A surface that mixes opposite charges poses a chemical problem: a group that suits one patch may repel the next, and every polar atom buried gives up its water. The site here, on a NIL domain-containing protein from Bacteroidota, combines a helix bearing arginines, strands and loops bearing acids, and some hydrophobic surface. The binder is an antibody Fv.

Target sequence: MKLNLLSCDAQRPDRRAIANCIVAISSNISESLSNELTGILLEGDAVEIEIEDKDTASALRALRKLDIDYEIIE

Starting design: VH: QVQLVESGGGVVQPGRSLRLSCAASGFYFKYAIMHWVRQTPDRGLEWVAIIDDDGSEKFYADSVKGRFTISRDNYKNTLYLQMNSLRAEDTAVYFCARGADSERSRFLLKYWGQGTLVTVSS VL: DIQMTQSPSTLSASVGDRVTITCRASQSIYDNLAWYQQKPGKAPKLLIYKASRLFTGVPSRFSGSGSGTEFTLTISGLQPDDFVTYYCLQYNSPPTFGQGTKVEIK

Structure prediction before any mutation:
């Protein structure tokens, strides 16, 4: 499943937690790439990730709890 | 692309019940946070209820607590509002709406249906 | 609950004008404010969220500003389709709407 991560809506975003979440839910994103994507997202630009089919609802809830708004592309 | 179509409105007497439906298409309904909102010409727009993606969390406006129940069927892509003990002041156009997906912004109403009219009168 | 006071209630303007609509919150809502447009007989349509972010597909003549308790919607270069009603929404819990501003042709 492909997601477009649109924004983090938190007042004080938890950069480390967001980066760790992206690594945990995506199938092929390294820790280094996740840190870069998190930076782009927090600067106000959308980023695309691919998440694994298993536990999709759990992955989306994790993003929601980190105040990340997203759009499902696929 | 996103489509929300409400149905089930009509004219009912005070104290009676009515169930509204909202058919959803063009998005993954089972992952979306959903709302009901109502509008009258004299009182304007009023948020009514929210339900999370799996239906485990539900919240209501004080004006409808104990009388209205929000629910969903994720297999049928349908949102419901059960309205019991209806009062004249419940007369409104009722909209279903899709919320933003983040916890902080889940009350941001991104997409709306066209509405269904409920009239409660003797 | 957080009360939203919208002003003016009615605004008269001409095509091409720049107009400003204001919402005040009874307490800080940070930047959790949205603006909606509603045409007669239609559902509201999201224009602006997070006080100043343009929703997808919305023309750039719409802009928003503010934080805390005071917020504005600005329409630069009014078009014929813009002479309709506008609402603000604060979307903390529970969400509450302003009373609306009707923009009328002069």
């Amino acid at each position: 499943m492909k997601l477009n991560l649109l924004s983090c809506d938190a007042q004080r975003p938890d950069r480390r937690a967001i980066a760790n979440c992206i690594v945990a839910i995506s199938s092929n994103i390294s820790e280094s790439l996740s840190n870069e994507l998190t930076g782009i997202l927090l600067e106000g630009d959308a980023v695309e990730i691919e998440i694994e089919d298993k536990d999709t609802a759990s992955a989306l809830r994790a993003l929601r709890k980190l105040d990340i708004d997203y759009e499902i592309i696929e | 692309q996103v489509q929300l179509v409400e149905s089930g409105g009509g004219v009912v007497q005070p104290g009676r019940s009515l169930r509204l439906s909202c058919a959803a298409s063009g998005f993954y309904f089972k992952y979306a946070i959903m709302h009901w909102v109502r509008q009258t010409p004299d009182r304007g727009l009023e948020w009514v209820a929210i339900i999370d993606d799996d239906g485990s969390e539900k919240f209501y406006a004080d004006s409808v607590k104990g009388r209205f129940t929000i629910s969903r069927d994720n297999y049928k892509n349908t949102l419901y509002l059960q309205m019991n003990s209806l009062r004249a002041e419940d007369t409104a156009v009722y909209f279903c709406a899709r919320g933003a997906d983040s916890e902080r912004s889940r009350f941001l109403l991104k997409y709306w249906g066209q509405g269904t009219l409920v009239t409660v009168s003797s | 609950d957080i009360q939203m006071t919208q002003s003016p209630s009615t605004l008269s303007a001409s095509v091409g004008d720049r107009v400003t609509i204001t919402c005040r919150a009874s307490q800080s809502i940070y930047d959790n404010l949205a603006w909606y447009q509603q045409k007669p007989g239609k559902a509201p349509k999201l224009l602006i969220y997070k006080a100043s972010r343009l929703f997808t597909g919305v023309p750039s003549r719409f802009s928003g500003s503010g934080s805390g308790t005071e917020f504005t919607l600005t329409i630069s270069g009014l078009q014929p389709d813009d002479f309709v009603t506008y609402y603000c929404l604060q979307y903390n819990s529970p969400p509450t709407f302003g009373q609306g501003t009707k923009v009328e042709i002069k």

Nothing here is measured: the structures and all effects on binding come from a computer model's assessment of the interface. Numbering runs sequentially along each chain, without an antibody numbering scheme.

At the start, heavy-chain CDR-H1 rests on the hydrophobic surface, CDR-H2 faces target Arg61 and Arg64, and CDR-H3 lies along target residues 67 to 70. CDR-H3 and the light chain meet at the target loop from Asp9 to Gln11. Each trial alters the current lead, initially this design, and is compared with it.

Is the binder worse after heavy-chain Arg104Tyr and light-chain Lys50His? Prediction: no, it binds about the same. In CDR-H3, the tyrosine covers the same target residues as the arginine, trading a hydrogen bond to the Asp9 backbone for one to Gln11. In CDR-L2, the histidine replaces a salt bridge to target Asp9 with a hydrogen bond and loses the Cys8 backbone. Neutral polar groups seem adequate here, but neither change is kept.

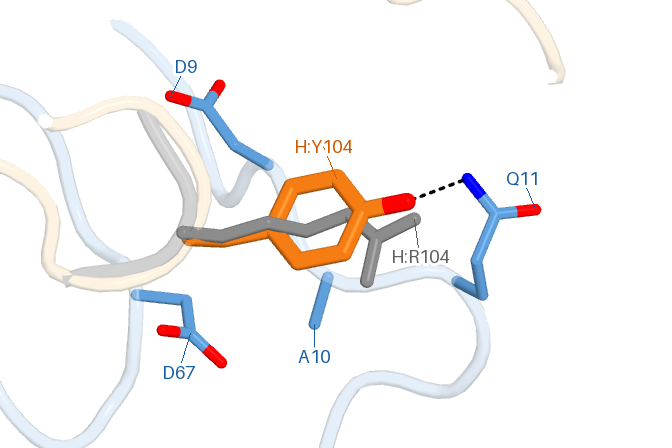
Heavy-chain Arg104Tyr beside target Asp9, Gln11 and Asp67, with the old side chain gray, the new one orange and the target blue. In every panel, a dashed line is a polar contact in that particular model; the description keeps to bonds found in a majority of the models.

What is the verdict on light-chain Asp31Asn and Lys50Arg? Prediction: beneficial, and this becomes the current lead. Arg50 keeps the salt bridge to target Asp9 and adds packing, though it lacks lysine's bond to the Cys8 backbone. Position 31, in CDR-L1, has no steady contact before or after. Shedding a negative charge near an acidic loop may help, but the two effects cannot be separated.

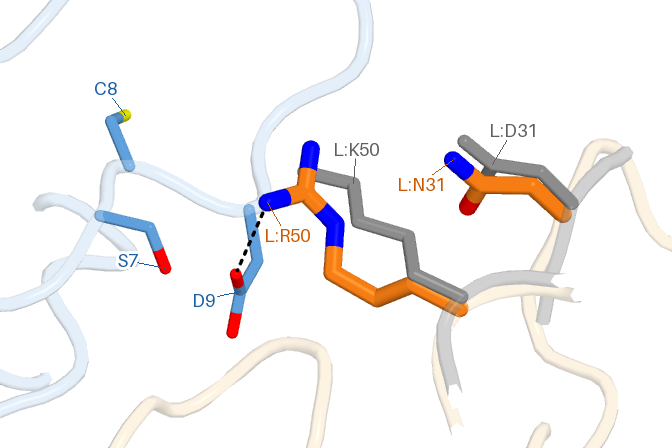
Light-chain Lys50Arg and Asp31Asn, with target Ser7, Cys8 and Asp9.

Do heavy-chain Ser102His and Ser105Tyr strengthen binding? Prediction: no, binding gets far weaker. Both CDR-H3 serines hydrogen-bond to target Asp9. His102 keeps that bond and adds others to the backbone of target Asp67 and Asp69, while Tyr105 bonds to Asp9's backbone. However, heavy-chain Tyr31 and Asp101 lose their backbone bonds to target Arg64. The larger rings probably displace a closely fitted loop.

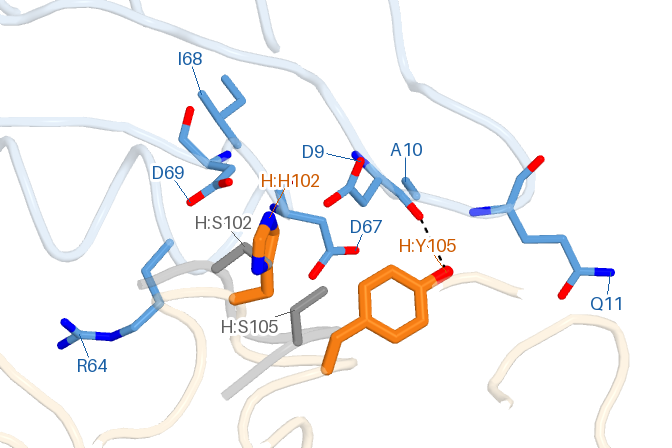
Heavy-chain Ser102His and Ser105Tyr near target Asp9, Asp67 and Asp69.

Is binding worse after heavy-chain Asp54Asn and light-chain Arg50Ser? Prediction: no, it is about the same. Asp54, in CDR-H2, gives up its salt bridge to target Arg61, and Arg50 its bridge to target Asp9; the replacements only graze those partners. Perhaps these ion pairs gain little over being solvated by water. The current lead stays.

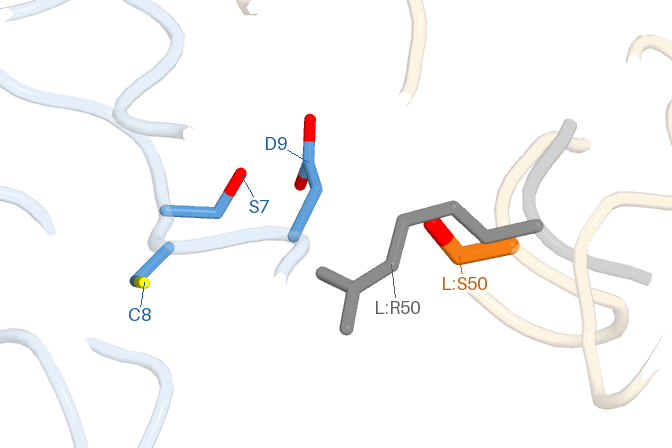
Light-chain Arg50Ser beside target Ser7, Cys8 and Asp9.

What is the verdict on heavy-chain Ile33Gln and Ser105Arg? Prediction: detrimental. Arg105 replaces a hydrogen bond with salt bridges to target Asp9 and Asp69, but heavy-chain Ser102 stops packing against target Ile68 and Asp69. In CDR-H1, Gln33 largely loses isoleucine's contact with target Arg64. Matching charges apparently cannot make up for the poorer fit.

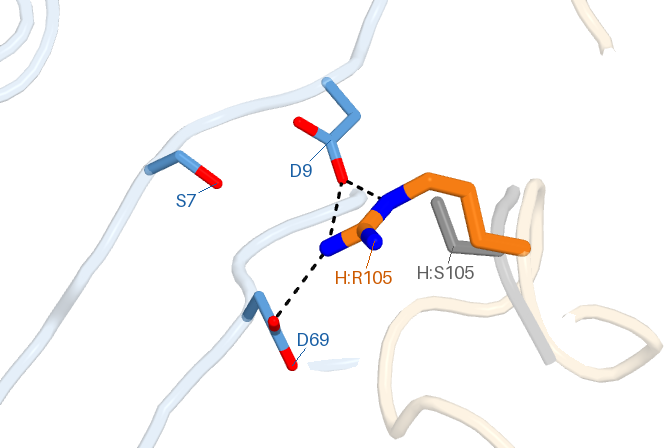
Heavy-chain Ser105Arg near target Ser7, Asp9 and Asp69.

Do heavy-chain Tyr31Trp and Asp54Tyr strengthen binding? Prediction: no, binding gets weaker. Tyr31 rests against target Thr56, Ala57, Leu60 and Ile72, and the bulkier tryptophan loses Ala57. Tyr54 exchanges the salt bridge to target Arg61 for a hydrogen bond and packing. Since that bridge seemed dispensable earlier, awkward bulk at either position is a likelier cause.

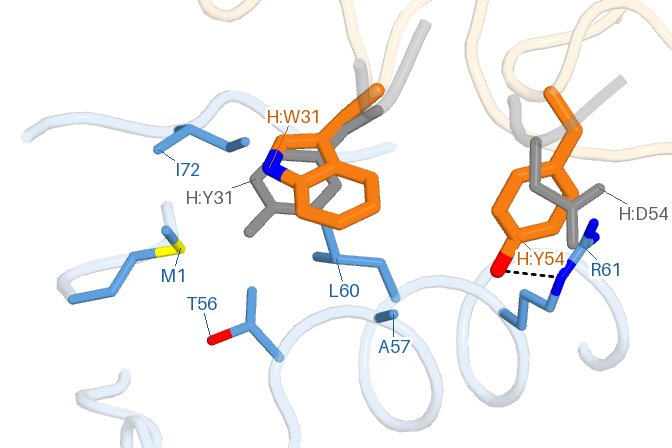
Heavy-chain Tyr31Trp and Asp54Tyr against target Thr56, Ala57, Leu60, Arg61 and Ile72.

Is the binder worse after heavy-chain Ala100Pro and Asp101Glu? Prediction: yes, it binds far worse. Position 100 only brushes target Asp69 either way. Glu101 keeps a negative charge near that same aspartate and loses the backbone bond to target Arg64, as do heavy-chain Tyr31's backbone and, in packing terms, Ile33 and Glu103. A rigid proline or a longer acid may reshape CDR-H3.

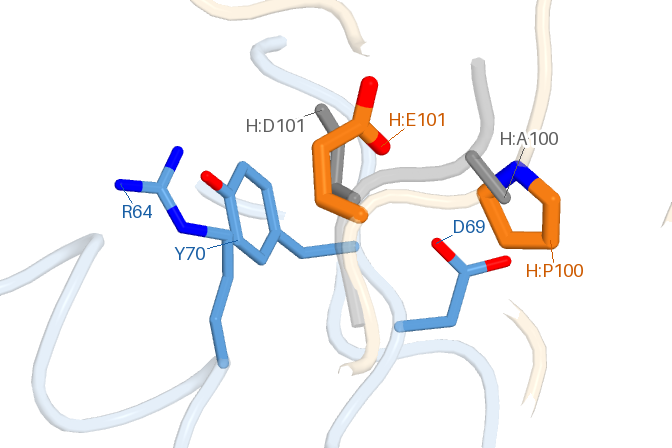
Heavy-chain Asp101Glu and Ala100Pro beside target Arg64, Asp69 and Tyr70.

What is the verdict on heavy-chain Asp52Ser and light-chain Asn32Tyr? Prediction: highly beneficial, and both enter the current lead. Asn32, in CDR-L1, has no steady contact, whereas tyrosine reaches the target loop, packing against Gln11 and hydrogen-bonding to it and to the Asp9 backbone. Light-chain Asn31 now bonds to Gln11 too. Position 52, in CDR-H2, stays off the target, so the tyrosine is the likelier contributor.

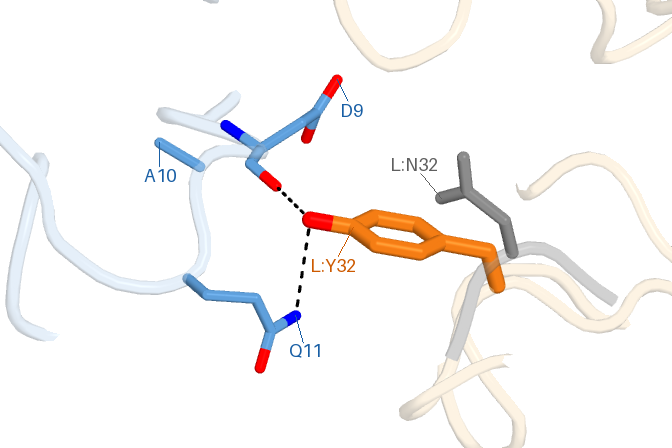
Light-chain Asn32Tyr with target Asp9, Ala10 and Gln11.

Do heavy-chain Ser102Leu and light-chain Tyr32Leu strengthen binding? Prediction: no, binding gets far weaker. The complex can no longer be modelled reliably, so the new contacts are unknown. Leucine's side chain can supply neither serine's hydrogen bond to target Asp9 nor tyrosine's bonds to the same loop, which plausibly leaves polar groups unsatisfied.

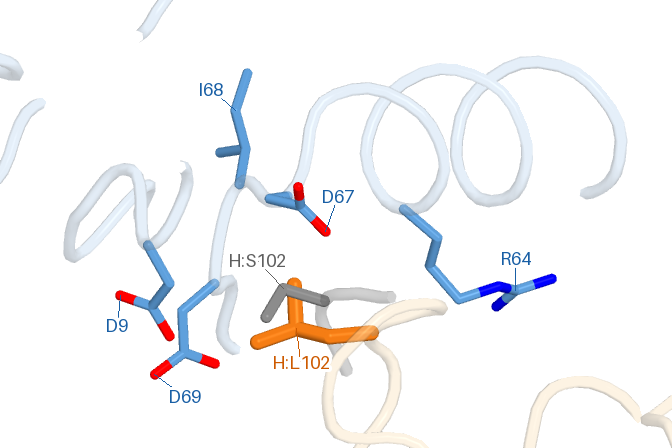
Heavy-chain Ser102Leu near target Asp9, Asp67, Ile68 and Asp69.

Is the binder worse after heavy-chain Asp101Ala and light-chain Arg50Lys? Prediction: no, it binds better and becomes the current lead. Asp101 now forms a salt bridge with target Arg64 but also sits near target Asp69. Alanine gives up the bridge, packs against Arg64 and Tyr70, and keeps the backbone bond to Asp69. Heavy-chain Lys110 gains a bridge to target Glu71, and the restored Lys50 still pairs with target Asp9. Relief of repulsion is a plausible, though not isolated, cause.

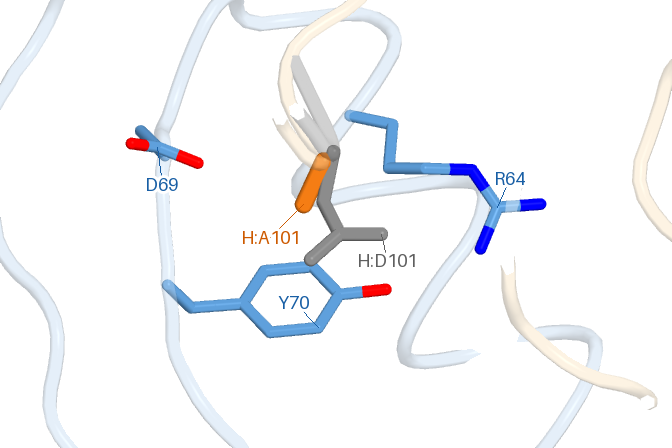
Heavy-chain Asp101Ala among target Arg64, Asp69 and Tyr70.

What is the verdict on heavy-chain Asp53Glu and light-chain Tyr32Asp? Prediction: detrimental. In CDR-H2, the longer Glu53 pairs with target Arg61 as well as Arg64. Asp32, however, loses all of tyrosine's contacts, and light-chain Asn31 lets go of target Gln11. The extra salt bridge seems not to repay the lost hold on that loop.

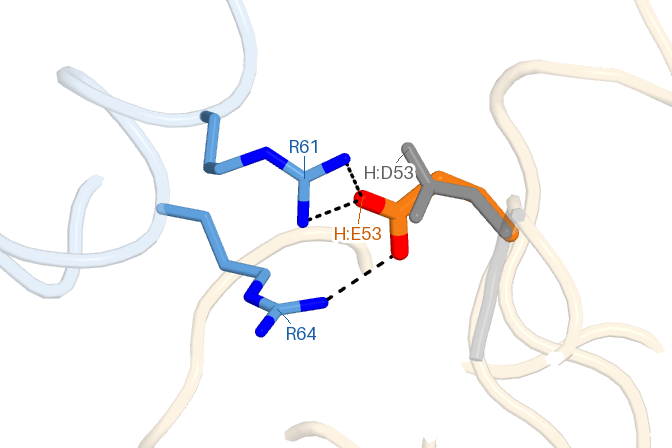
Heavy-chain Asp53Glu facing target Arg61 and Arg64.

Do heavy-chain Tyr28Asp and Ser105Asp strengthen binding? Prediction: no, binding gets weaker. Tyr28, in CDR-H1, lies across target Met1, Ile72 and Glu74 and bonds to the Glu74 backbone; aspartate hardly reaches Ile72. Asp105 turns a hydrogen bond with target Asp9 into a meeting of like charges. Either could account for the loss.

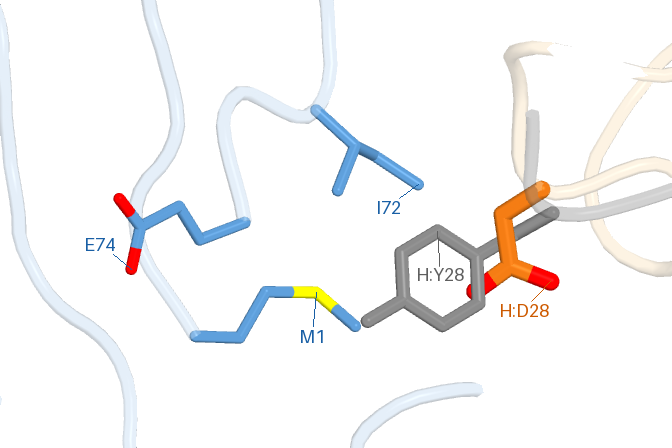
Heavy-chain Tyr28Asp beside target Met1, Ile72 and Glu74.

Is binding worse after heavy-chain Ala100Ser and light-chain Tyr32Ser? Prediction: yes, it is worse. Ser100 gains a hydrogen bond to target Asp69, but Ser32 makes no steady contact, and light-chain Asn31 again loses target Gln11. A hydroxyl seems insufficient at position 32 without the ring that carries it to the target.

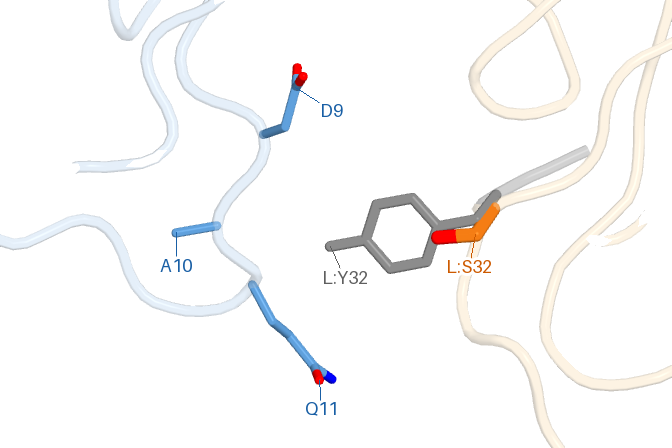
Light-chain Tyr32Ser near target Asp9, Ala10 and Gln11.

What is the verdict on heavy-chain Lys110Leu and light-chain Arg53Asn? Prediction: detrimental. Lys110, in CDR-H3, pairs with both Asp69 and Glu71 on the target strand, while Arg53, in CDR-L2, bonds to the backbone of target Gly44. Neither replacement keeps a steady contact. Leucine offers nothing to the two carboxylates, although this pair alone cannot assign the loss.

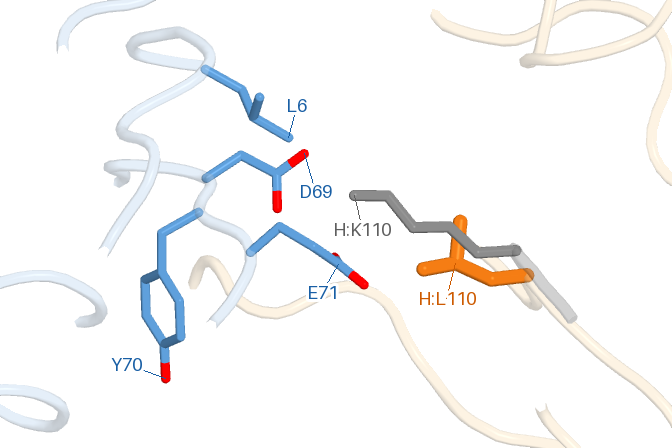
Heavy-chain Lys110Leu beside target Asp69, Tyr70 and Glu71.

Do heavy-chain Asp54Ala and light-chain Arg53His strengthen binding? Prediction: no, binding stays about the same, and the current lead remains. The salt bridge to target Arg61 and the bond to target Gly44 both vanish. That suggests both are minor, and points to heavy-chain Lys110 as the costlier loss in the previous trial.

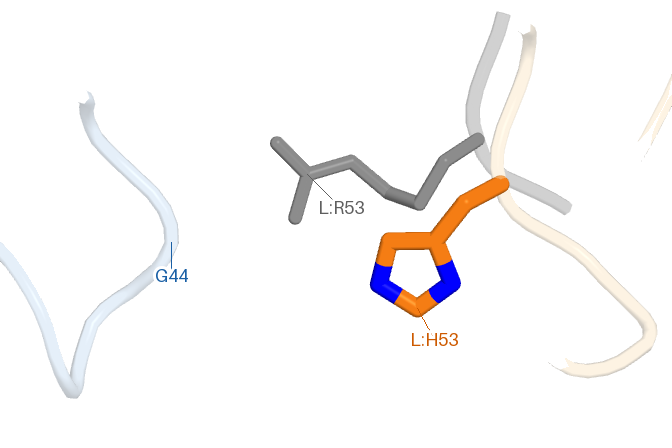
Light-chain Arg53His near target Gly44.

Is the binder worse after heavy-chain Ala101Asp and light-chain Tyr32Thr? Prediction: yes, it binds far worse. Asp101 returns its charge to the neighborhood of target Asp69, while Thr32 loses tyrosine's contacts with target Asp9 and Gln11. Several heavy-chain contacts with target Arg64 reappear, but repulsion and the lost tyrosine together seem to outweigh them.

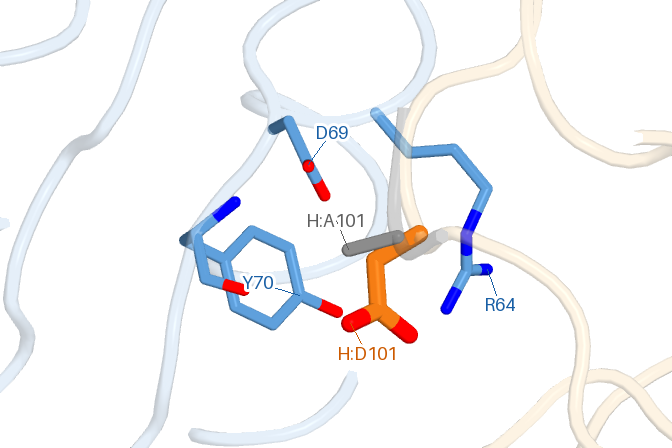
Heavy-chain Ala101Asp beside target Arg64, Asp69 and Tyr70.

The best design overall comes from the tenth trial. It carries heavy-chain Asp52Ser and Asp101Ala and light-chain Asp31Asn and Asn32Tyr, with light-chain position 50 back at lysine. Its interface is confidently modelled, and it is predicted to bind far better than the start.

Final design: VH: QVQLVESGGGVVQPGRSLRLSCAASGFYFKYAIMHWVRQTPDRGLEWVAIISDDGSEKFYADSVKGRFTISRDNYKNTLYLQMNSLRAEDTAVYFCARGAASERSRFLLKYWGQGTLVTVSS VL: DIQMTQSPSTLSASVGDRVTITCRASQSIYNYLAWYQQKPGKAPKLLIYKASRLFTGVPSRFSGSGSGTEFTLTISGLQPDDFVTYYCLQYNSPPTFGQGTKVEIK

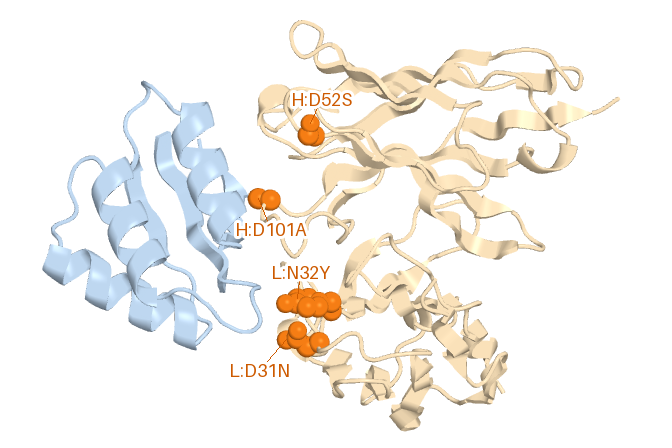
The whole final complex, with the target pale blue, the binder pale orange and side chains that differ from the start as orange spheres.

For this target, the predictions favor tyrosine at light-chain 32, reaching target Asp9 and Gln11; every pair that replaces it fares worse. On the heavy chain, they favor small hydrogen-bonding serines at 102 and 105 beside target Asp9, a small neutral residue at 101, and a positive charge at 110 for target Asp69 and Glu71. They also favor keeping heavy-chain Tyr28 and Tyr31 on the hydrophobic surface around target Leu60 and Ile72. Light-chain 50 and 53 and heavy-chain 104 appear tolerant, and heavy-chain 54 can lose its charge. Because all changes come in pairs, these preferences are inferences. The predictions argue against added bulk in the close-fitting middle of CDR-H3, acids next to target Asp9 or Asp69, and salt bridges gained at the expense of fit.